# Mutations in a nanobody directed at a clostridial cupin

The site on this cupin type-2 domain-containing protein from Clostridia posed a mixed chemical problem. Its strands and loops placed valines among threonines, histidines and glutamates, so a binder had to cover nonpolar surface while satisfying polar groups nearby. All structures and binding effects were computed, not measured, and may be mistaken.

Target sequence: MSGIRIDCRESSPVGLDGGNREVRVILDVESHPEAAVSLGRYQFKPLVTGPRHRHEVETEVYYCLEGSGTVVVGETVHHMTPGVTVCIPPKNDHQTTSGEAGFVFLAFFSPPIKF

Starting nanobody: QVQLQESGGGLVQAGGSLTLSCAVSGLTSSDFAMGWFRQAPGKEREFVAAIIWDIGVTYYTDSVKGRFTISRDNAKNTVFLQMNSLKPEDTAVYYCAAQRLESGTFTFGASGEYYWGQGTQVTVSS

The two are predicted to dock like this:
């Protein structure tokens, strides 16, 4: 096995919330079912709040690439700037909001999901 | 030393508007969340709104969403609360508050470590 090279710039983004957010899928259960993780690249327009939700079994990890934002986990607000990571264990309600500069981040999931 | 000075309170009729201001001095970094709390007679101080200074993300208590807007002006070191569609139940002393982001985090609640202003009275008549 020589590994899997993926360049998400070659995939089309999926628009969410009327285009206020988008995701580019890097790895998921449909594209690479042998991978033990899923990975997507999210981009939020400035000052956009995503849905509040939780995952019952998956650990979700965010890593900030560009801009800034927050992830609220329970009652705690985590400020994110480039290089900051927030790990969200299963069964924790969370909600993401972009800052004035927009927010680009990676979202990892284990076990893997379908985006 | 961090100091917070509120202004803009007063008497207003129901349905009216007010803008509160909070002049901020003594901050040496942008690692703060700024906010407004209020305390009505016989009640505990409650969270109203917050803004994360450097990125502009805002939070509101449910009872003010859509009516109140928090904002800041970096050049003037000032935080604002625009209050529209005021109701008699909005009558309270309004306090400006600052919370240092500990390891990039903060929580809502009166028991946190806050710097507090002196308060400004807002009275909404029916």
């Amino acid at each position: 096995m020589s590994g899997i090279r993926i360049d998400c710039r070659e995939s089309s983004p999926v628009g969410l919330d009327g285009g206020n957010r988008e995701v580019r899928v890097i790895l998921d259960v449909e594209s690479h079912p042998e991978a033990a993780v899923s990975l997507g690249r999210y981009q939020f327009k400035p000052l956009v709040t995503g849905p509040r939700h939780r995952h019952e079994v998956e650990t979700e990890v965010y890593y900030c690439l560009e801009g800034s934002g927050t992830v609220v986990v329970g009652e705690t607000v985590h400020h994110m700037t480039p290089g900051v990571t927030v790990c969200i264990p299963p069964k924790n309600d969370h909600q993401t909001t972009s800052g004035e500069a927009g927010f680009v981040f990676l979202a990892f999931f284990s076990p893997p999901i379908k985006f | 030393q961090v100091q917070l000075q509120e202004s803009g309170g007063g008497l207003v009729q129901a349905g009216g508007s007010l803008t509160l201001s909070c002049a901020v001095s003594g901050l040496t970094s942008s690692d703060f969340a700024m906010g407004w709390f209020r305390q009505a007679p016989g009640k505990e101080r409650e969270f109203v709104a917050a803004i994360i200074w450097d990125i502009g993300v805002t939070y509101y208590t449910d009872s003010v969403k859509g009516r109140f807007t928090i904002s800041r002006d970096n050049a003037k070191n000032t935080v604002f609360l625009q209050m529209n569609s005021l109701k008699p139940e909005d009558t309270a002393v309004y306090y400006c508050a600052a919370q240092r982001l500990e390891s990039g985090t903060f929580t809502f609640g009166a028991s946190g470590e806050y710097y507090w202003g002196q308060g400004t009275q807002v009275t909404v008549s029916s």

Numbering ran sequentially along each chain. Initially, the binder's CDR3 formed backbone hydrogen bonds with target V77 and H79, its CDR2 lay against target residues including T70, V72 and T97, and its framework R72 formed a salt bridge with target E100.

## 1. Positions 106 and 108

Binding was evaluated for F to W at position 106 with F to I at position 108, which together were predicted to help. Both CDR3 residues still packed against target V77, and W106 kept its backbone hydrogen bond there. I108 added a backbone bond to target E75, perhaps outweighing binder T107's lost packing on target T76. This mutant became the running best.

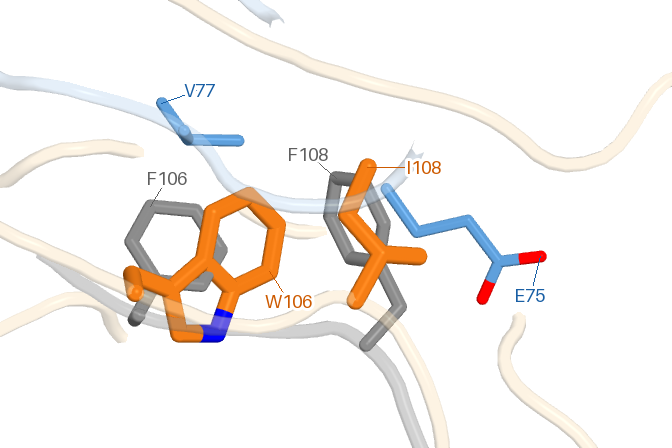
F to W at position 106 and F to I at position 108 near target E75 and V77, with old side chains gray, new ones orange and target residues blue. Only one of the repeated predictions is pictured each time, with dashes for its possible hydrogen bonds; the text counts only contacts that most of the models share.

## 2. Positions 56 and 59

With G to L at position 56 and Y to F at position 59, the predicted advantage went to the running best. In CDR2, F59 still covered target V72 and V77 but lacked the hydroxyl that had bonded to target T70. L56 packed against target E100, while binder R72's salt bridge and binder I55's contact with target S68 disappeared. Either polar loss could have mattered.

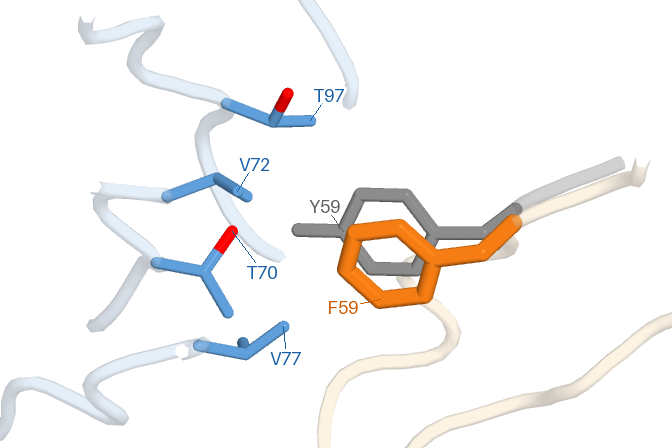
Y to F at position 59, with target T70, V72, V77 and T97.

## 3. Positions 52 and 101

Versus the running best, I to T at position 52 with L to M at position 101 was predicted to bind better. T52 (CDR2), like its predecessor, only grazed the target, and M101 (CDR3) touched target H79 less than leucine had. The benefit may have been indirect: binder T105 gained a hydrogen bond to target H78, and binder I55 reached target G99. Both mutations were carried forward.

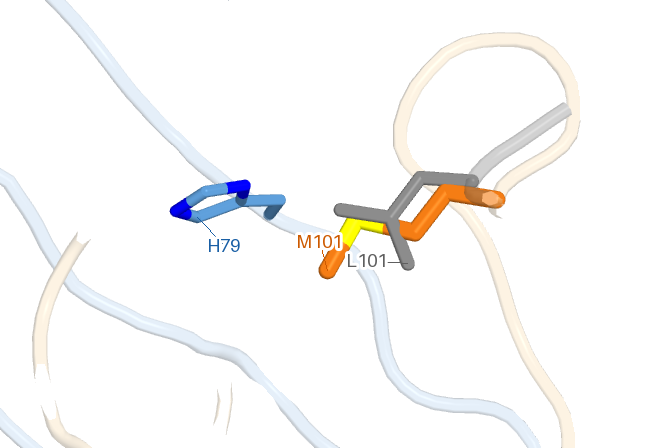
L to M at position 101, beside target H79.

## 4. Positions 31 and 52

After D to I at position 31 and T to I at position 52, the predicted affinity was higher. In CDR1, D31 had made no lasting contact, whereas I31 packed against target H79; the restored I52 merely brushed it. Binder D54 now packed against and hydrogen-bonded to H79, and binder T105 gained packing on target T76, although the two contacts gained in mutant 3 were lost. Fuller enclosure of the histidine plausibly helped. This became the running best.

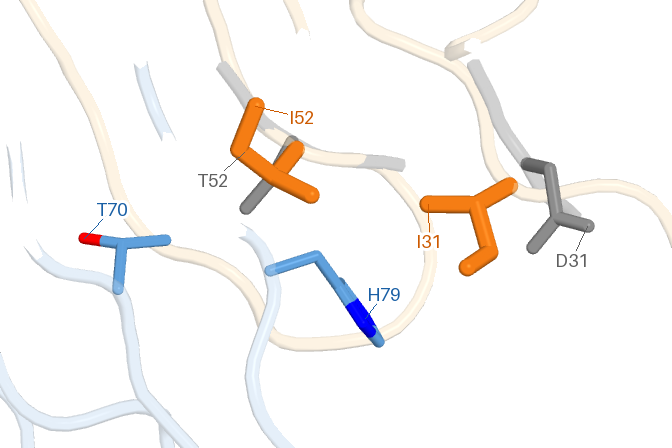
D to I at position 31 and T to I at position 52, with target T70 and H79.

## 5. Positions 106 and 113

W to F at position 106 with E to D at position 113, compared with the running best, was predicted to reduce affinity. F106 kept the backbone bond and packing at target V77, and CDR3 position 113 had no stable contact either way. The contacts left the decline unexplained.

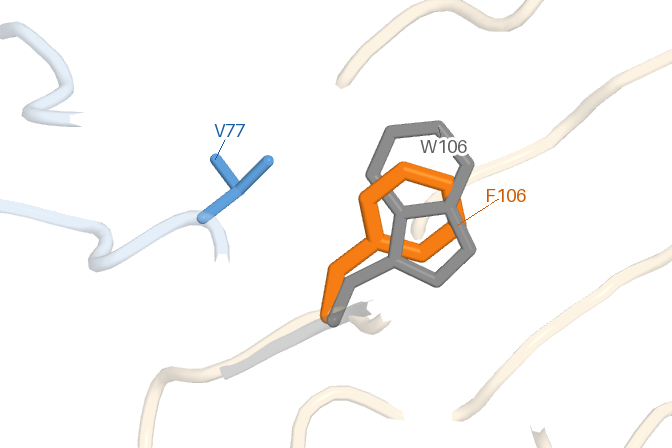
W to F at position 106, beside target V77.

## 6. Positions 57 and 102

Binding was assessed for V to A at position 57 with E to K at position 102; the mutant was predicted to bind far less strongly than the running best. No reliable binding geometry emerged. V57 had packed against target T70 and T97, which alanine was probably too short to cover. The charge reversal affected a CDR3 residue without lasting target contact.

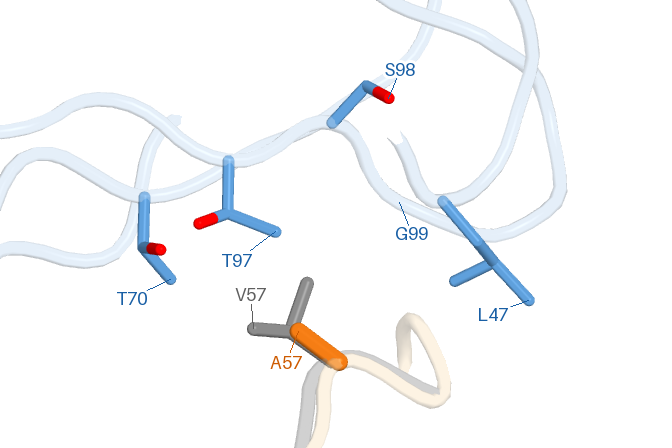
V to A at position 57, overlaid on the earlier pose, with target L47, T70, T97, S98 and G99.

## 7. Positions 106 and 111

Binding was evaluated for W to F at position 106 with S to R at position 111, and the pair was predicted to hurt. F106 again retained its contacts with target V77, while neither residue at CDR3 position 111 engaged the target. Together with mutant 5, this suggested a preference for tryptophan's larger ring, though neither mutant isolated it.

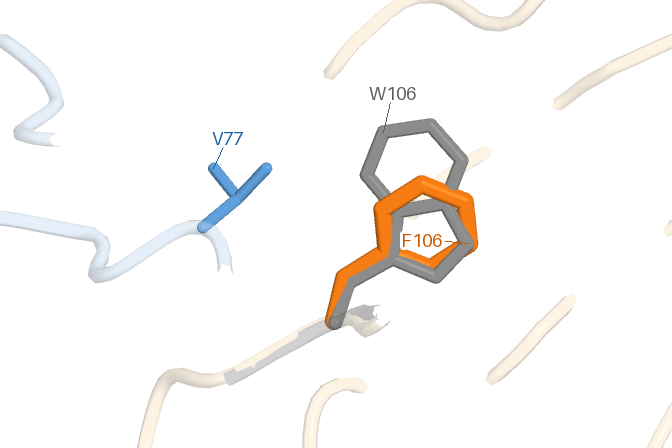
W to F at position 106, next to target V77.

## 8. Positions 59 and 107

With Y to I at position 59 and T to W at position 107, the running best held a large predicted advantage. The mutant could not be placed with confidence. Isoleucine lacked the hydroxyl that bonded to target T70 and the ring that covered target V72 and V77. Tryptophan may also have been too bulky where T107 had only skimmed target E75 and T76.

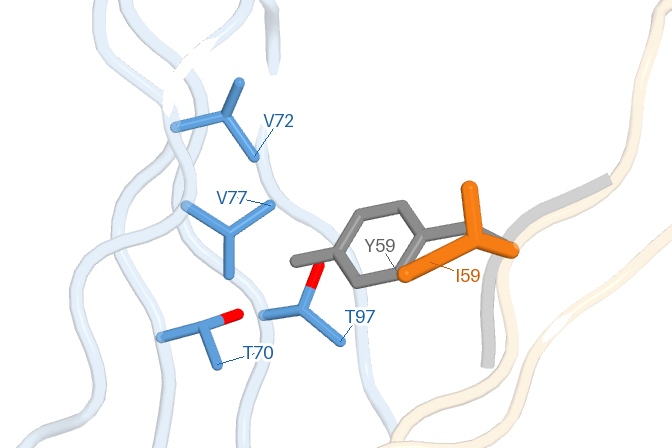
Y to I at position 59, overlaid on the earlier pose, with target T70, V72, V77 and T97.

## 9. Positions 57 and 101

Versus the running best, V to A at position 57 with M to A at position 101 was predicted to bind far worse. Its placement was uncertain. Both mutations shortened packing side chains: V57 had rested on target T70 and T97, and M101 on target H79. A second large loss involving A57 pointed to the valine's importance, without separating the two effects.

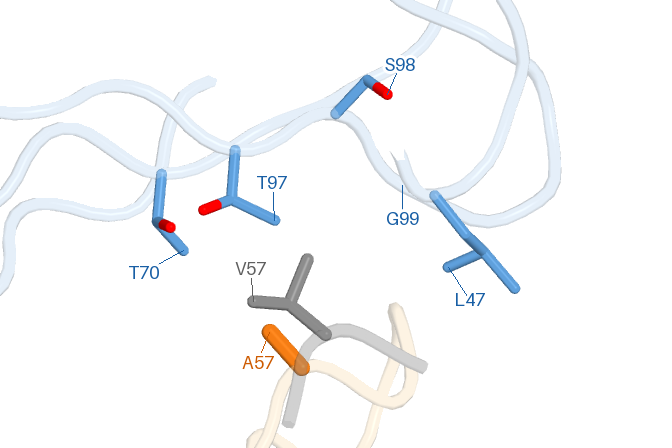
V to A at position 57, with target L47, T70, T97, S98 and G99.

## 10. Positions 106 and 108

After W to Y at position 106 and I to F at position 108, the predicted affinity was lower. Y106 preserved the contacts with target V77. F108 packed against target E75 and V77 but lost the backbone bond to E75. As in mutant 1, that bond accompanied isoleucine, which perhaps let the backbones align better than phenylalanine did.

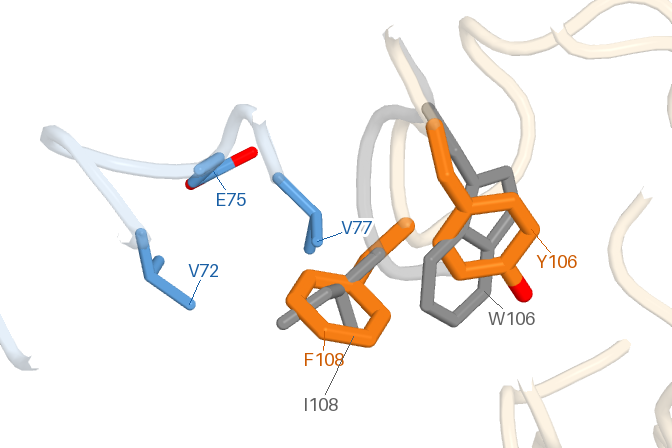
W to Y at position 106 and I to F at position 108, with target V72, E75 and V77.

## 11. Positions 54 and 106

D to S at position 54 with W to R at position 106, compared with the running best, was predicted to reduce affinity greatly. The binder docked differently, with S54 grazing target K114 and R106 against target F115. Their former bonds and packing at target H79 and V77 were gone. A charged arginine probably suited the nonpolar valine poorly.

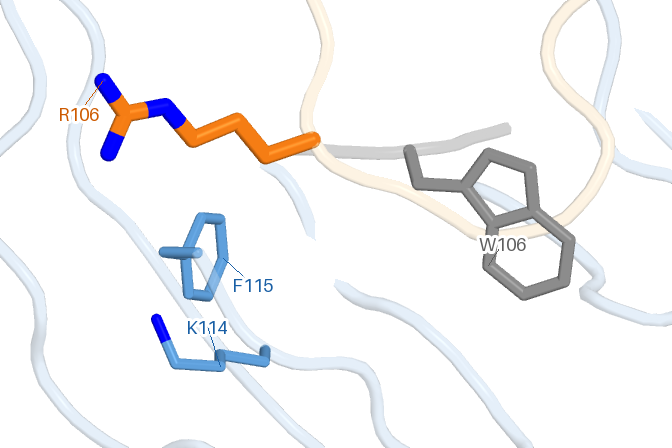
W to R at position 106, with the earlier binder overlaid on the new pose, near target K114 and F115.

## 12. Positions 57 and 108

The mutant with V to L at position 57 and I to A at position 108 was predicted to bind far less strongly than the running best. The pose shifted, and L57 met target V72 instead of T70 and T97. A108 kept its backbone bond to target E75 but no longer covered target V77. Binder I31 and D54 lost their hold on target H79, and new packing by binder F32 and I52 apparently did not compensate.

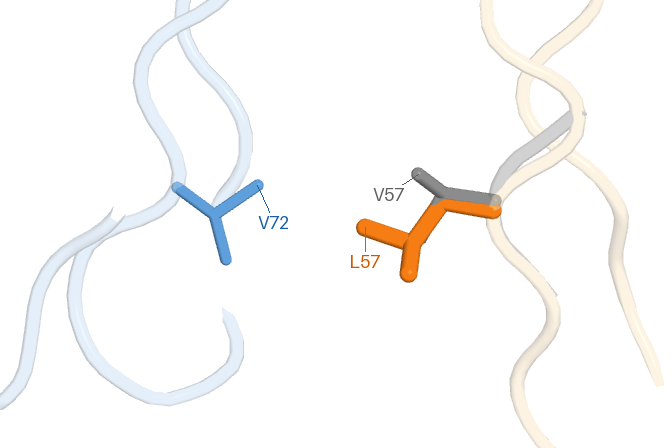
V to L at position 57, with the earlier binder overlaid on the new pose, near target V72.

## 13. Positions 104 and 106

Binding was evaluated for G to Y at position 104 with W to Y at position 106, which were predicted to hurt substantially. Both CDR3 residues kept their backbone bonds, Y104 added packing on target H79, and binder I108 reached target V72. These contacts did not explain the loss; the loop may have needed glycine's conformational freedom.

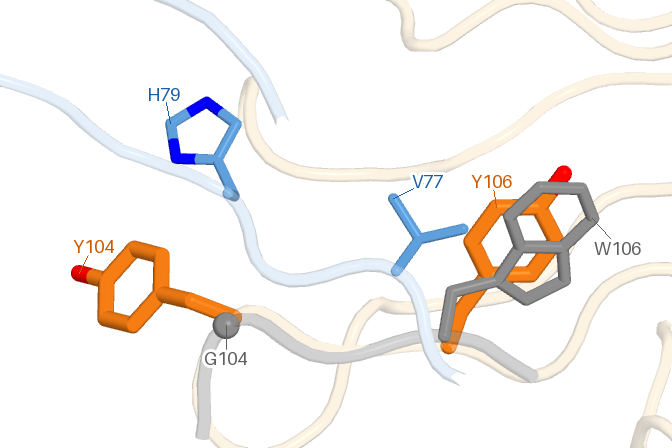
G to Y at position 104 and W to Y at position 106, with target V77 and H79.

## 14. Positions 104 and 107

With G to K at position 104 and T to R at position 107, the predicted advantage lay heavily with the running best. K104 lost the backbone bond to target H79, and R107 only brushed target E75 and T76, forming no salt bridge. Binder F32 gained packing on H79 while binder I31 and D54 lost theirs, suggesting that a side chain at 104 disturbed this cluster.

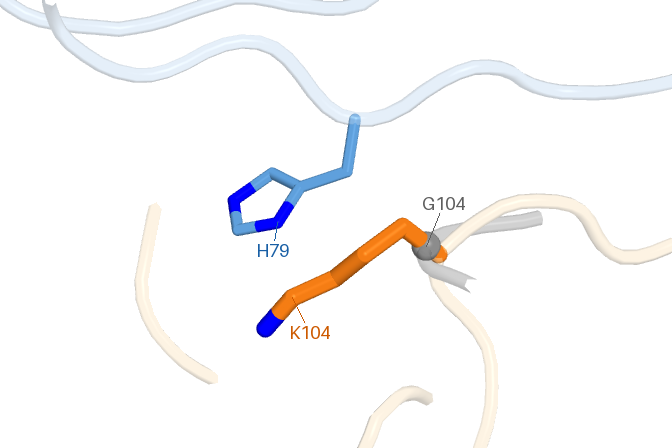
G to K at position 104, beside target H79.

## 15. Positions 54 and 106

Versus the running best, D to K at position 54 with W to A at position 106 was predicted to bind far worse. No dependable complex was obtained. Lysine replaced the aspartate that had hydrogen-bonded to target H79, and alanine removed the ring covering target V77, so two anchors were probably weakened at once.

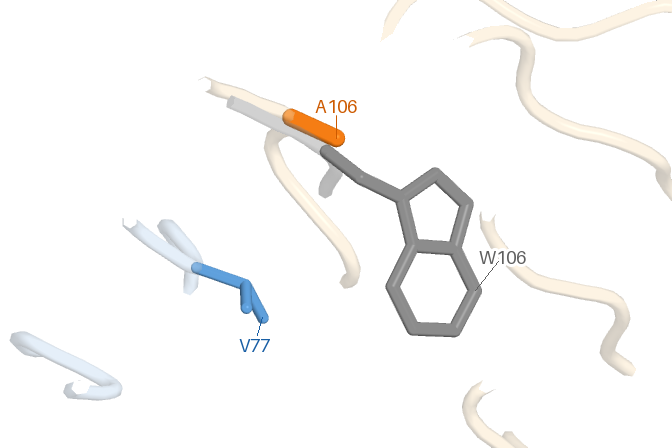
W to A at position 106, beside target V77.

## The resulting design and the target's preferences

Mutant 4 was the best overall, with a confidently modelled interface and far better predicted binding than the start. It differed by D to I at position 31, L to M at 101, F to W at 106 and F to I at 108.

Final nanobody: QVQLQESGGGLVQAGGSLTLSCAVSGLTSSIFAMGWFRQAPGKEREFVAAIIWDIGVTYYTDSVKGRFTISRDNAKNTVFLQMNSLKPEDTAVYYCAAQRMESGTWTIGASGEYYWGQGTQVTVSS

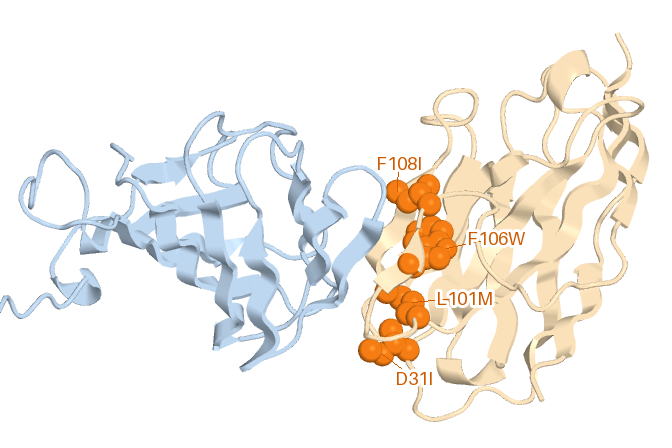
The final complex, with the target pale blue, the binder pale orange and side chains differing from the start as orange spheres.

Because mutations came in pairs, individual preferences remained inferences. The predictions favored backbone pairing of binder G104, W106 and I108 with target H79, V77 and E75, with a large aromatic at 106 and a branched aliphatic at 108 covering V77. Around target H79, they favored nonpolar binder I31 and M101 beside hydrogen-bonding D54. Target T70 appeared to suit the compact binder V57 and the hydroxyl of binder Y59, while binder I55 and R72 engaged target E100.

The predictions disfavored mutants that replaced G104, W106, Y59 or D54, resized V57, or put bulky residues at 107. Extra packing did not help when it came with lost hydrogen bonds.